The target was a VRR-NUC domain protein from Gemmata.

Target sequence: MGARIKKTLEKEVQATCVAWLEWWGALPIRTNSGSMKIGKRFVRFNDEEGCGDVLCCLPDGGRFLSLELKKPGPDTTSSARKRKQAGHRKRVRARGGLAIVATSLDELRAGLMAAGYDIANKYELIEPVEQGSAA

Starting minibinder sequence: SERLRRALRKLRDILRGLQRRLRRVEENPGPGAEPAIAGLRYMIRIARSQIRQVEEAIREEERAAQ

Predicted starting complex, target first:
Amino acid sequence: MGARIKKTLEKEVQATCVAWLEWWGALPIRTNSGSMKIGKRFVRFNDEEGCGDVLCCLPDGGRFLSLELKKPGPDTTSSARKRKQAGHRKRVRARGGLAIVATSLDELRAGLMAAGYDIANKYELIEPVEQGSAA
Amino acid sequence: SERLRRALRKLRDILRGLQRRLRRVEENPGPGAEPAIAGLRYMIRIARSQIRQVEEAIREEERAAQ
């Protein structure tokens, strides 16, 4: 009973952040790094060790965001993993992107606001126009 | 499986959205267009890689079911 709530919080935080980013006008993609099983294999982000949990095309010009989501409370991530994650964030920033570490939607929004984005209002939606013959 | 096919459809939708955003930025560049284009191309490569992995997983499941 209570154990179900605790285990689903991490998935719910990721889903909440993705849903908010979509509403806000961004284009998020989940990386599924090591946590998603498809058939006999895990889908991995092959280019980048330490990649964030969500990659995103931000509104207003399409700036790249790498979002790393951590559990609230004490950080139990190993030193080796922390170094890989920090390296990824450095490479994102060197490319002109934004790298945010957050434990909640509120922390994600605070990071975006600190980077100069308006978090109170949605930006112009970027919706694909699909043609029936485009497949 | 149906779960894999749903994941594939979602990934293809994401890829199309990224491609359309890339075209819009390329056609109407503004300040910051160059790093945005680079980031969009990077995300497109990731989406394509994920699509290939899901397609391969579907093929593996289909072979195992025969």
């Amino acid at each position: 009973m209570g154990a179900r709530i605790k285990k689903t919080l991490e998935k719910e935080v990721q889903a909440t952040c993705v849903a908010w980013l979509e509403w806000w006008g961004a284009l998020p993609i989940r990386t599924n790094s090591g946590s998603m099983k498809i058939g006999k294999r895990f889908v991995r982000f092959n280019d980048e060790e330490g990649c964030g949990d969500v990659l995103c095309c931000l509104p207003d010009g399409g700036r790249f965001l790498s979002l790393e989501l951590k559990k609230p409370g004490p950080d139990t991530t190993s030193s080796a993993r922390k170094r890989k994650q920090a390296g990824h964030r450095k490479r994102v920033r060197a490319r002109g992107g934004l790298a945010i570490v957050a434990t909640s939607l509120d922390e994600l929004r605070a990071g975006l606001m600190a980077a100069g984005y308006d978090i109170a209002n949605k930006y112009e939606l970027i919706e694909p126009v699909e043609q029936g013959s485009a497949a | 499986s149906e779960r894999l096919r749903r994941a594939l459809r979602k990934l293809r939708d994401i890829l199309r959205g990224l491609q359309r955003r890339l075209r819009r930025v390329e056609e109407n560049p503004g300040p910051g267009a160059e790093p945005a284009i680079a980031g969009l191309r990077y995300m497109i490569r990731i989406a394509r890689s994920q699509i290939r992995q899901v397609e391969e997983a579907i093929r593996e499941e289909e072979r195992a079911a025969q």

All structures and outcomes described here were predicted by computer, and none was measured in a laboratory.

## Step 1: L18A/L40A/A47V/Q50M

L18A/L40A/A47V/Q50M gave a large predicted loss against the starting design, which remained the parent sequence. In the parent, binder Leu18 on helix 1 rested against target Leu27. On helix 2, Leu40 met target Cys57, Ala47 grazed target Ile29, and Gln50 hydrogen-bonded to the backbone of target Arg30. The variant could not be placed reliably on the target. Trimming two leucines to alanine plausibly removed hydrophobic support, although the four effects could not be separated.

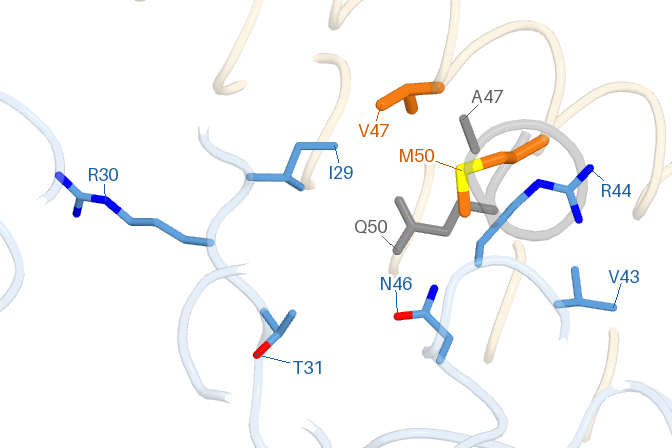
Q50M and A47V near target Ile29, Arg30 and Val43, with old side chains in gray, new ones in orange and target residues in blue. Dashes in these pictures mark polar contacts in a single prediction; the text follows the consensus of the predictions, so the two can differ.

## Step 2: R20E/Y42R/Q50K/E56Q

A large predicted loss followed R20E/Y42R/Q50K/E56Q, and the set was discarded. Binder Arg20 had made no stable contact, but Tyr42 had lain against target Phe64, Gln50 had bonded to the target backbone, and Glu56 had formed a salt bridge with target Arg41. No dependable binding arrangement emerged for the variant. Placing a charge beside the phenylalanine ring and neutralizing the salt bridge were both possible causes.

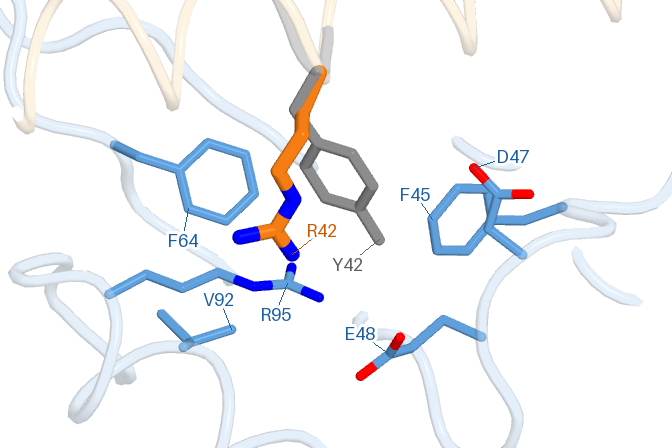
Y42R, overlaid on the parent's pose, near target Phe45, Asp47, Phe64 and Arg95.

## Step 3: G17A

G17A produced a predicted gain and entered the parent sequence. Binder Gly17, on helix 1, had only brushed target Leu27, whereas alanine packed against this strand residue. The added methyl group probably filled a small hydrophobic gap, and alanine also favors a helix more than glycine does. The gain came even though binder Glu56 stopped packing against target Arg41.

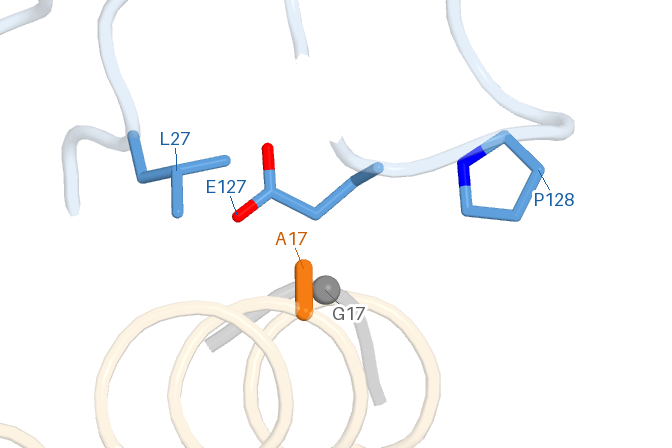
G17A beside target Leu27, Glu127 and Pro128.

## Step 4: Q50L

Q50L left the prediction essentially unchanged and was not adopted. Leucine kept the glutamine's contact with target Phe45 but could not make its hydrogen bond to the Arg30 backbone. Among other shifts, binder Tyr42 gained a hydrogen bond to target Asn46, binder Gln53 moved its bond from the target Arg44 backbone to Arg41, and binder Ile46 lost its packing with target Ile29. The bond at position 50 therefore appeared dispensable, or at least replaceable.

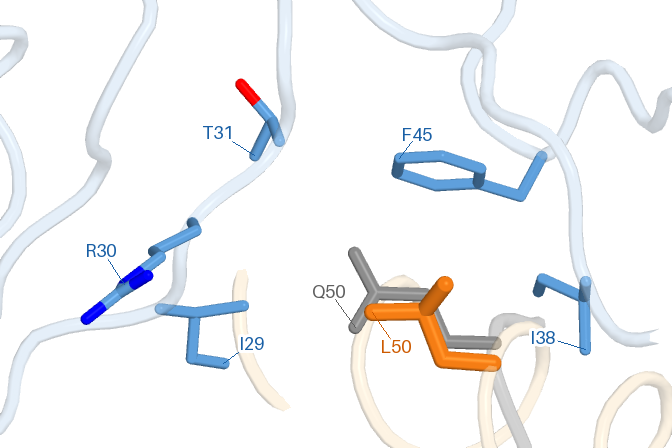
Q50L near target Ile29, Arg30 and Phe45.

## Step 5: K10Y/A17K/Y42H/I46F

The combination K10Y/A17K/Y42H/I46F brought a predicted loss and was dropped. Binder position 10 traded a salt bridge with target Glu22 for a hydrogen bond to the Pro28 backbone, while Lys17 still met target Leu27. His42 only skimmed target Leu55 and Phe64, where tyrosine had packed. Phe46 reached beyond target Ile29 to Thr31 and Phe45, and binder Gln50 lost its backbone bond. The missing salt bridge or thinner packing at position 42 may have outweighed the added contacts.

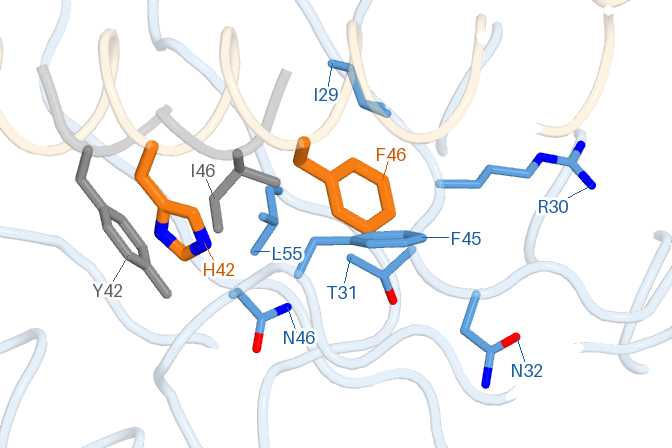
I46F and Y42H among target Ile29, Thr31, Phe45, Asn46 and Leu55.

## Step 6: L40M

With L40M the design registered a predicted gain, and the substitution was carried forward. Both leucine and methionine sat against target Cys57, so the differences lay nearby. Binder Leu18 now also packed against Cys57, binder Arg21 hydrogen-bonded to its backbone, and binder Tyr42 bonded to target Asp47, although Ile46 lost its packing with target Ile29. The flexible, unbranched methionine may have let both helices settle better around this target strand.

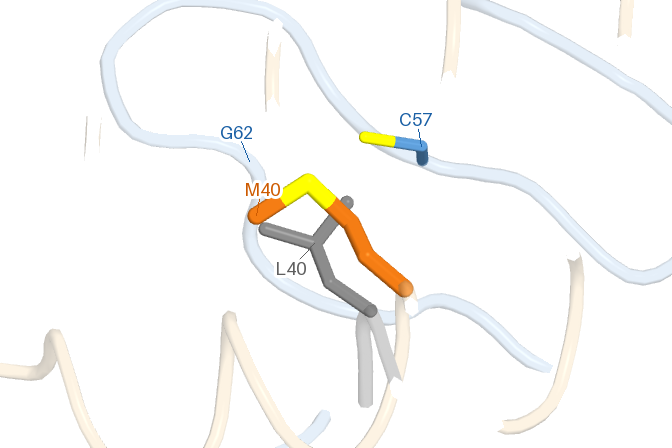
L40M next to target Cys57 and Gly62.

## Step 7: Q53A

Q53A made no appreciable difference to the prediction, so the parent sequence was retained. Alanine contacted target Val43 just as glutamine had, suggesting that the long polar side chain added little here. Elsewhere, binder Tyr42 switched its hydrogen bond from target Asp47 to Asn46, and binder Arg45 lost its salt bridge with Asp47, at no evident net cost.

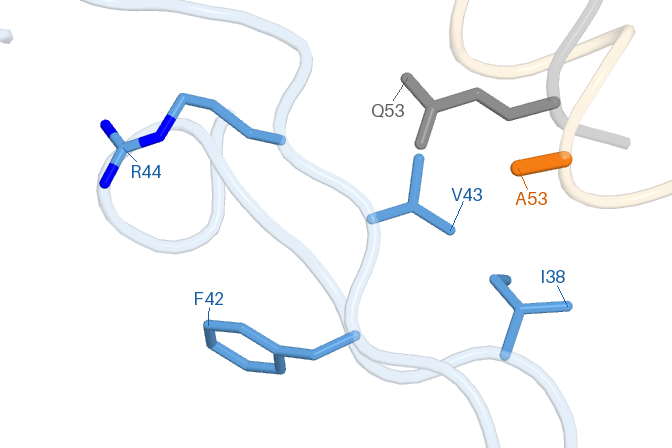
Q53A near target Ile38, Val43 and Arg44.

## Step 8: R20E/P35N/Q50W/Q53D

R20E/P35N/Q50W/Q53D resulted in a large predicted loss and was not kept. Binder position 20 still had no lasting contact, and Asp53 stayed against target Val43. Where Pro35 had lightly touched target Arg95 and Gly96, asparagine packed against both and bonded to the backbones of Phe64 and Arg95. Trp50 gave up the bond to target Arg30 but spread across Asn32, Met36 and Phe45, and binder Tyr42 lost its bond to target Asp47. These contacts did not readily explain so large a loss.

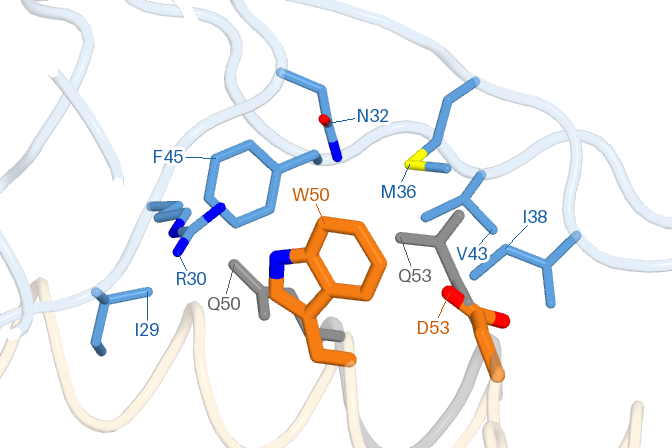
Q50W and Q53D among target Arg30, Asn32, Met36, Val43 and Phe45.

## Step 9: I14T/V25T/Q50K/Q53A

I14T/V25T/Q50K/Q53A yielded a predicted gain, and all four substitutions joined the parent sequence. On helix 1, Thr14 preserved the contact with target Ile29, while Thr25 lost valine's faint contact with target Gly61. On helix 2, Lys50 retained both the bond to the target Arg30 backbone and the packing with Phe45, as suits a long hydrocarbon chain ending in a hydrogen-bond donor. Binder position 53 shifted from target Val43 to Met36.

Binder Tyr42 and Ile46 also engaged target Asn46, and Ser49 met target Phe45. The binder's polar links to target Asp47 disappeared, as did the salt bridge from Glu60 to target Arg41. Helix 2 may have seated better along the Phe45 loop, but no single substitution could be credited, and Q53A alone had been neutral.

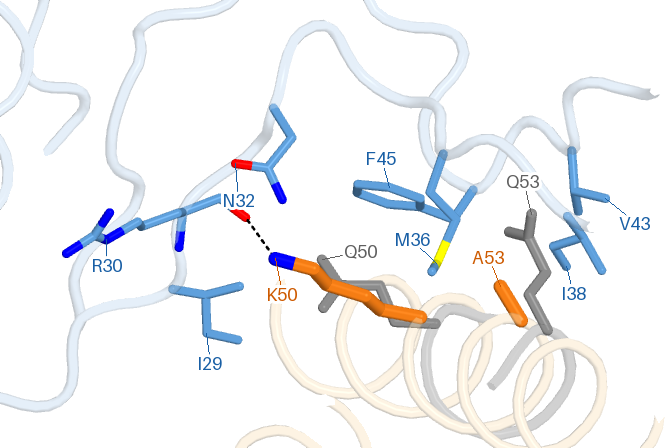
Q50K and Q53A near target Arg30, Met36, Val43 and Phe45.

## Step 10: M40L

The reversion M40L caused a large predicted loss, and methionine stayed. Leucine still touched target Cys57, but binder Thr14 lost its packing with target Ile29, Arg21 its bond to the target Gly25 backbone, and Glu56 its packing with target Ile38. A restored salt bridge between binder Glu60 and target Arg41 did not compensate. Together with step 6, this suggested that position 40 influenced how the whole binder sat on the target.

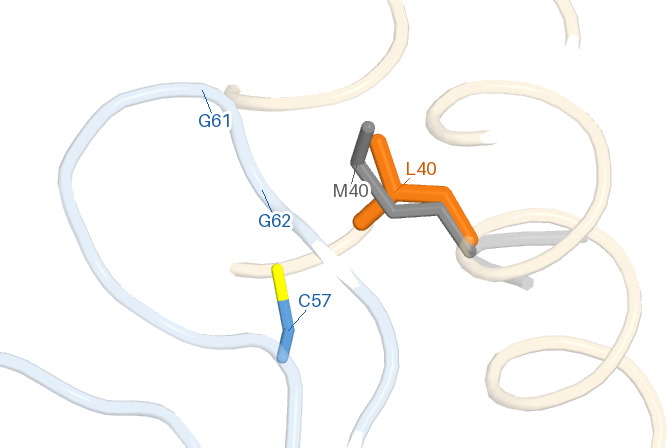
M40L beside target Cys57, Gly61 and Gly62.

## Step 11: V54Y

The prediction held roughly level with V54Y, which was not carried forward. Valine and tyrosine at this helix 2 position both leaned on target Met36, and no other contacts changed. The site seemed to have room for an aromatic ring but offered it no additional partner.

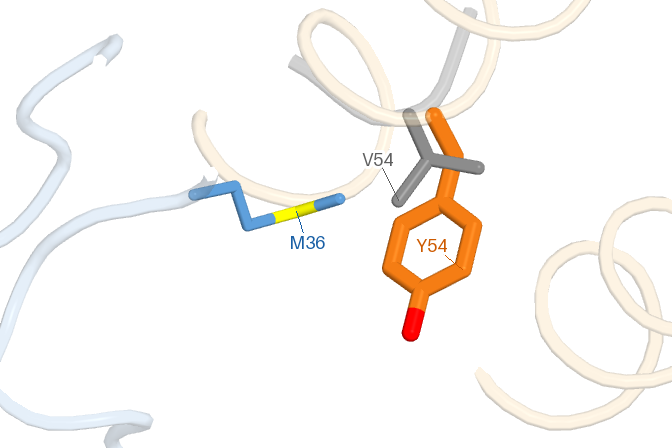
V54Y next to target Met36.

## Step 12: K10H/R24Y/M40H/K50E

K10H/R24Y/M40H/K50E led to a large predicted loss and was set aside. All four original binder residues had contacted the target: Lys10 paired with Glu22, Arg24 bonded to the Ile126 backbone, Met40 covered Cys57, and Lys50 engaged Arg30 and Phe45. The variant's position on the target was uncertain. A rigid, polar histidine at the sensitive position 40 was one likely contributor, and glutamate could not replace lysine as a hydrogen-bond donor, but neither substitution was tested alone.

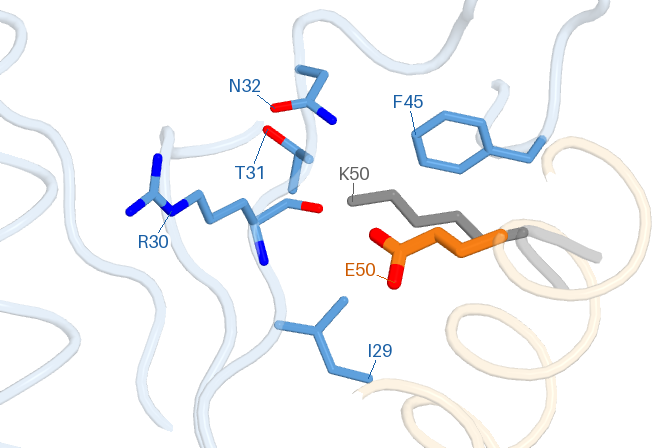
K50E, superimposed on the parent's pose, near target Arg30, Asn32 and Phe45.

## Step 13: I46K

I46K incurred a large predicted loss, leaving the parent sequence as it was. Binder Ile46, in the middle of helix 2, had nestled against target Phe45 and Asn46. With lysine there, no trustworthy complex was predicted. The likely reason was the cost of partly burying a charge where a hydrophobic side chain had met the target loop.

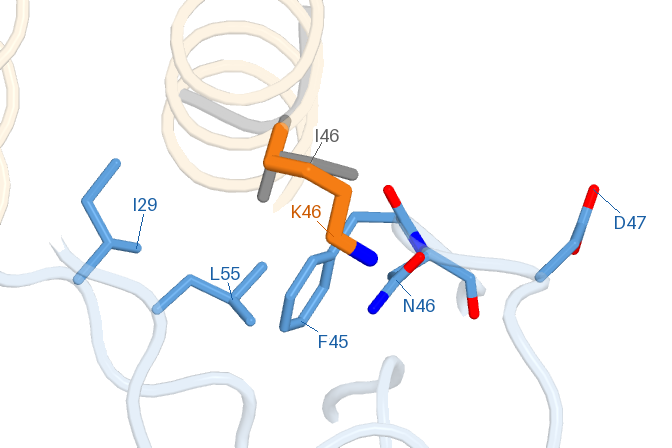
I46K, overlaid on the parent's pose, among target Ile29, Phe45, Asn46 and Leu55.

## Step 14: R24E

Neither a predicted gain nor a loss came from R24E, and arginine was retained. Binder Arg24, toward the end of helix 1, had hydrogen-bonded to the backbone of target Ile126, whereas glutamate found no consistent partner. Since even a charge reversal was tolerated, this bond to a loop near the target's C-terminus probably contributed little.

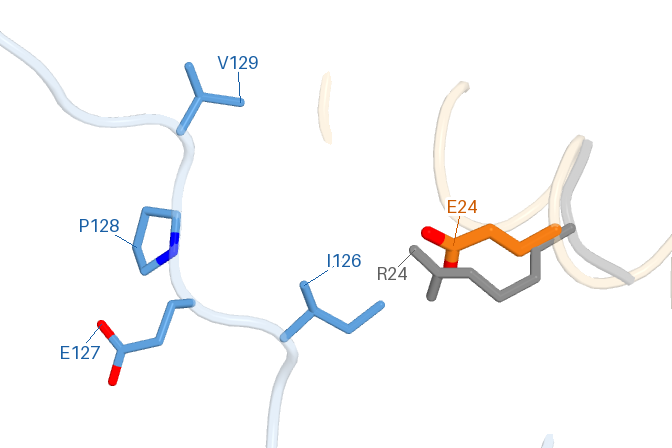
R24E near target Ile126, Glu127 and Pro128.

## Step 15: M43N

For M43N the outcome was a large predicted loss, and the substitution was rejected. Binder Met43 had reached into a patch formed by target strand residues Ile29, Leu55, Cys56, Cys57 and Phe64. The asparagine variant had no well-defined placement. A short, polar amide presumably could neither fill this hydrophobic patch nor recover the cost of leaving water.

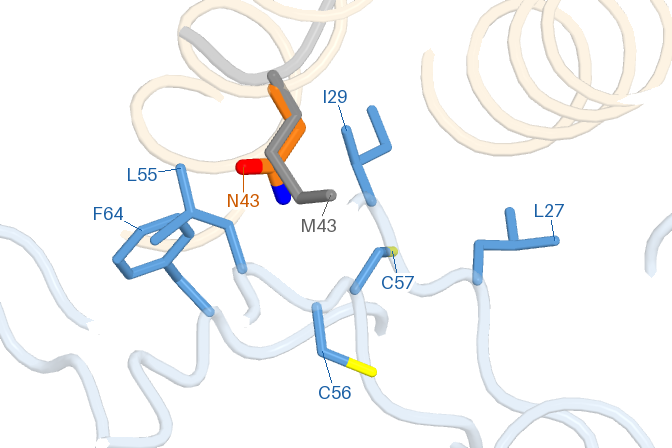
M43N, superimposed on the parent's pose, among target Ile29, Leu55, Cys56, Cys57 and Phe64.

## Step 16: A57M

A57M was about neutral in the prediction and was not taken up. Binder Ala57, late in helix 2, already contacted target Ile38, and methionine kept that contact while adding target Met36. As at position 54, extra bulk was accommodated without benefit, perhaps because the added packing only offset the cost of ordering a flexible side chain.

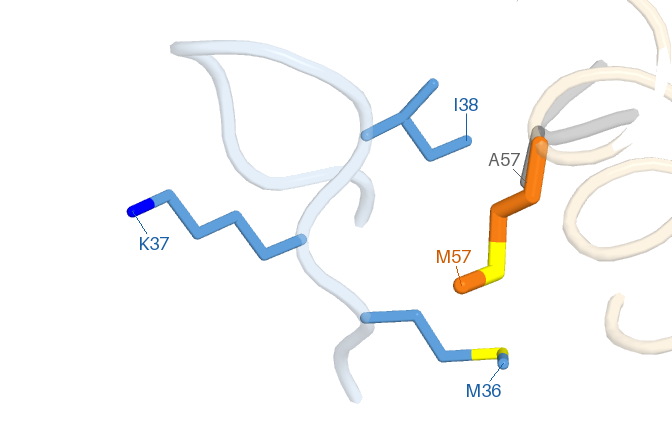
A57M beside target Met36, Lys37 and Ile38.

## Step 17: A36E

A predicted loss accompanied A36E, so alanine remained. Binder Ala36, near the start of helix 2, had lain against target Gly62, and glutamate extended the contact to Gly61. Because glycines present only backbone, the larger acidic side chain may have crowded this surface or brought its charge close to carbonyl oxygens with no positive partner.

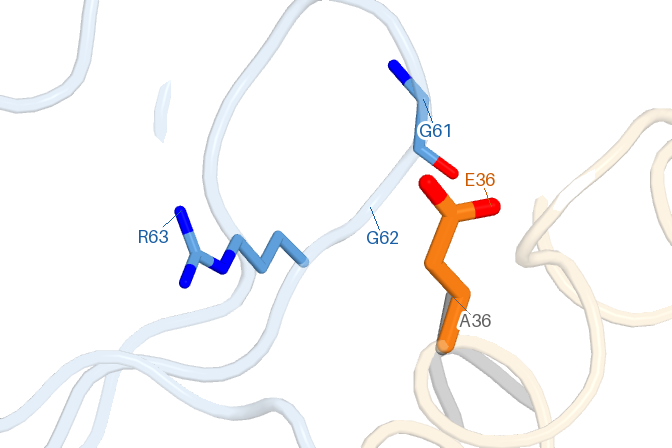
A36E next to target Gly61, Gly62 and Arg63.

## Step 18: R20I/P35D/A36L/E56Y

R20I/P35D/A36L/E56Y showed a large predicted loss and was not adopted. In the parent, binder Arg20 lacked a regular partner, Pro35 grazed target Arg95 and Gly96, and Ala36 met target Gly62. Glu56 touched target Ile38 and paired with Arg41. The variant could not be positioned with confidence. Leucine may have been too bulky at position 36, consistent with step 17, and tyrosine could not form the salt bridge, but the individual effects remained unresolved.

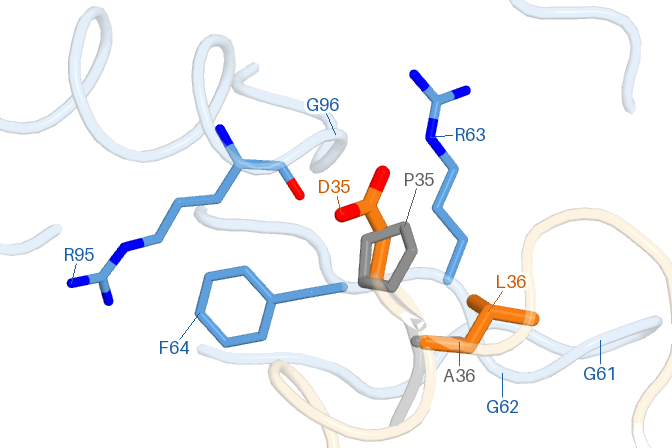
P35D and A36L, overlaid on the parent's pose, near target Gly62, Phe64, Arg95 and Gly96.

## Final design

The best design was the one from step 9, carrying I14T/G17A/V25T/L40M/Q50K/Q53A. It represented a large predicted gain over the start, and its interface was modelled with confidence.

Final sequence: SERLRRALRKLRDTLRALQRRLRRTEENPGPGAEPAIAGMRYMIRIARSKIRAVEEAIREEERAAQ

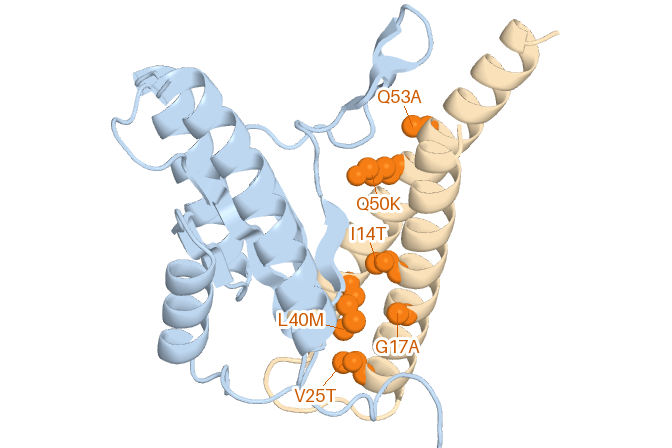
The whole final complex, with the target in pale blue, the binder in pale orange and side chains that differ from the start as orange spheres.

## What the predictions favored

The predictions favored hydrophobic coverage of the target strands bearing Leu27, Ile29, Leu55, Cys57 and Phe64, and of the nearby Phe45 loop. Single substitutions gave the firmest evidence: the binder did better with methionine than leucine at 40, with methionine than asparagine at 43, with isoleucine than lysine at 46, and with alanine than glycine at 17. A small, uncharged residue suited position 36, opposite target Gly62. Binder Leu18 and the aromatic Tyr42 completed this surface, although they were varied only in combinations.

Polar contacts surrounded that core in the final model. Binder Lys10, Arg21 and Glu56 paired with target Glu22, Glu127 and Arg41, respectively, and Arg21 and Lys50 also bonded to the target backbone. Their individual value was not established, and position 50 had also tolerated leucine. Binder positions 24, 53, 54 and 57 each accepted a substitution with little effect.

The changes to avoid were polar or charged residues at 43 and 46, a return to leucine at 40, and a larger or acidic residue at 36. Adding contacts through bigger side chains did not by itself improve predicted binding.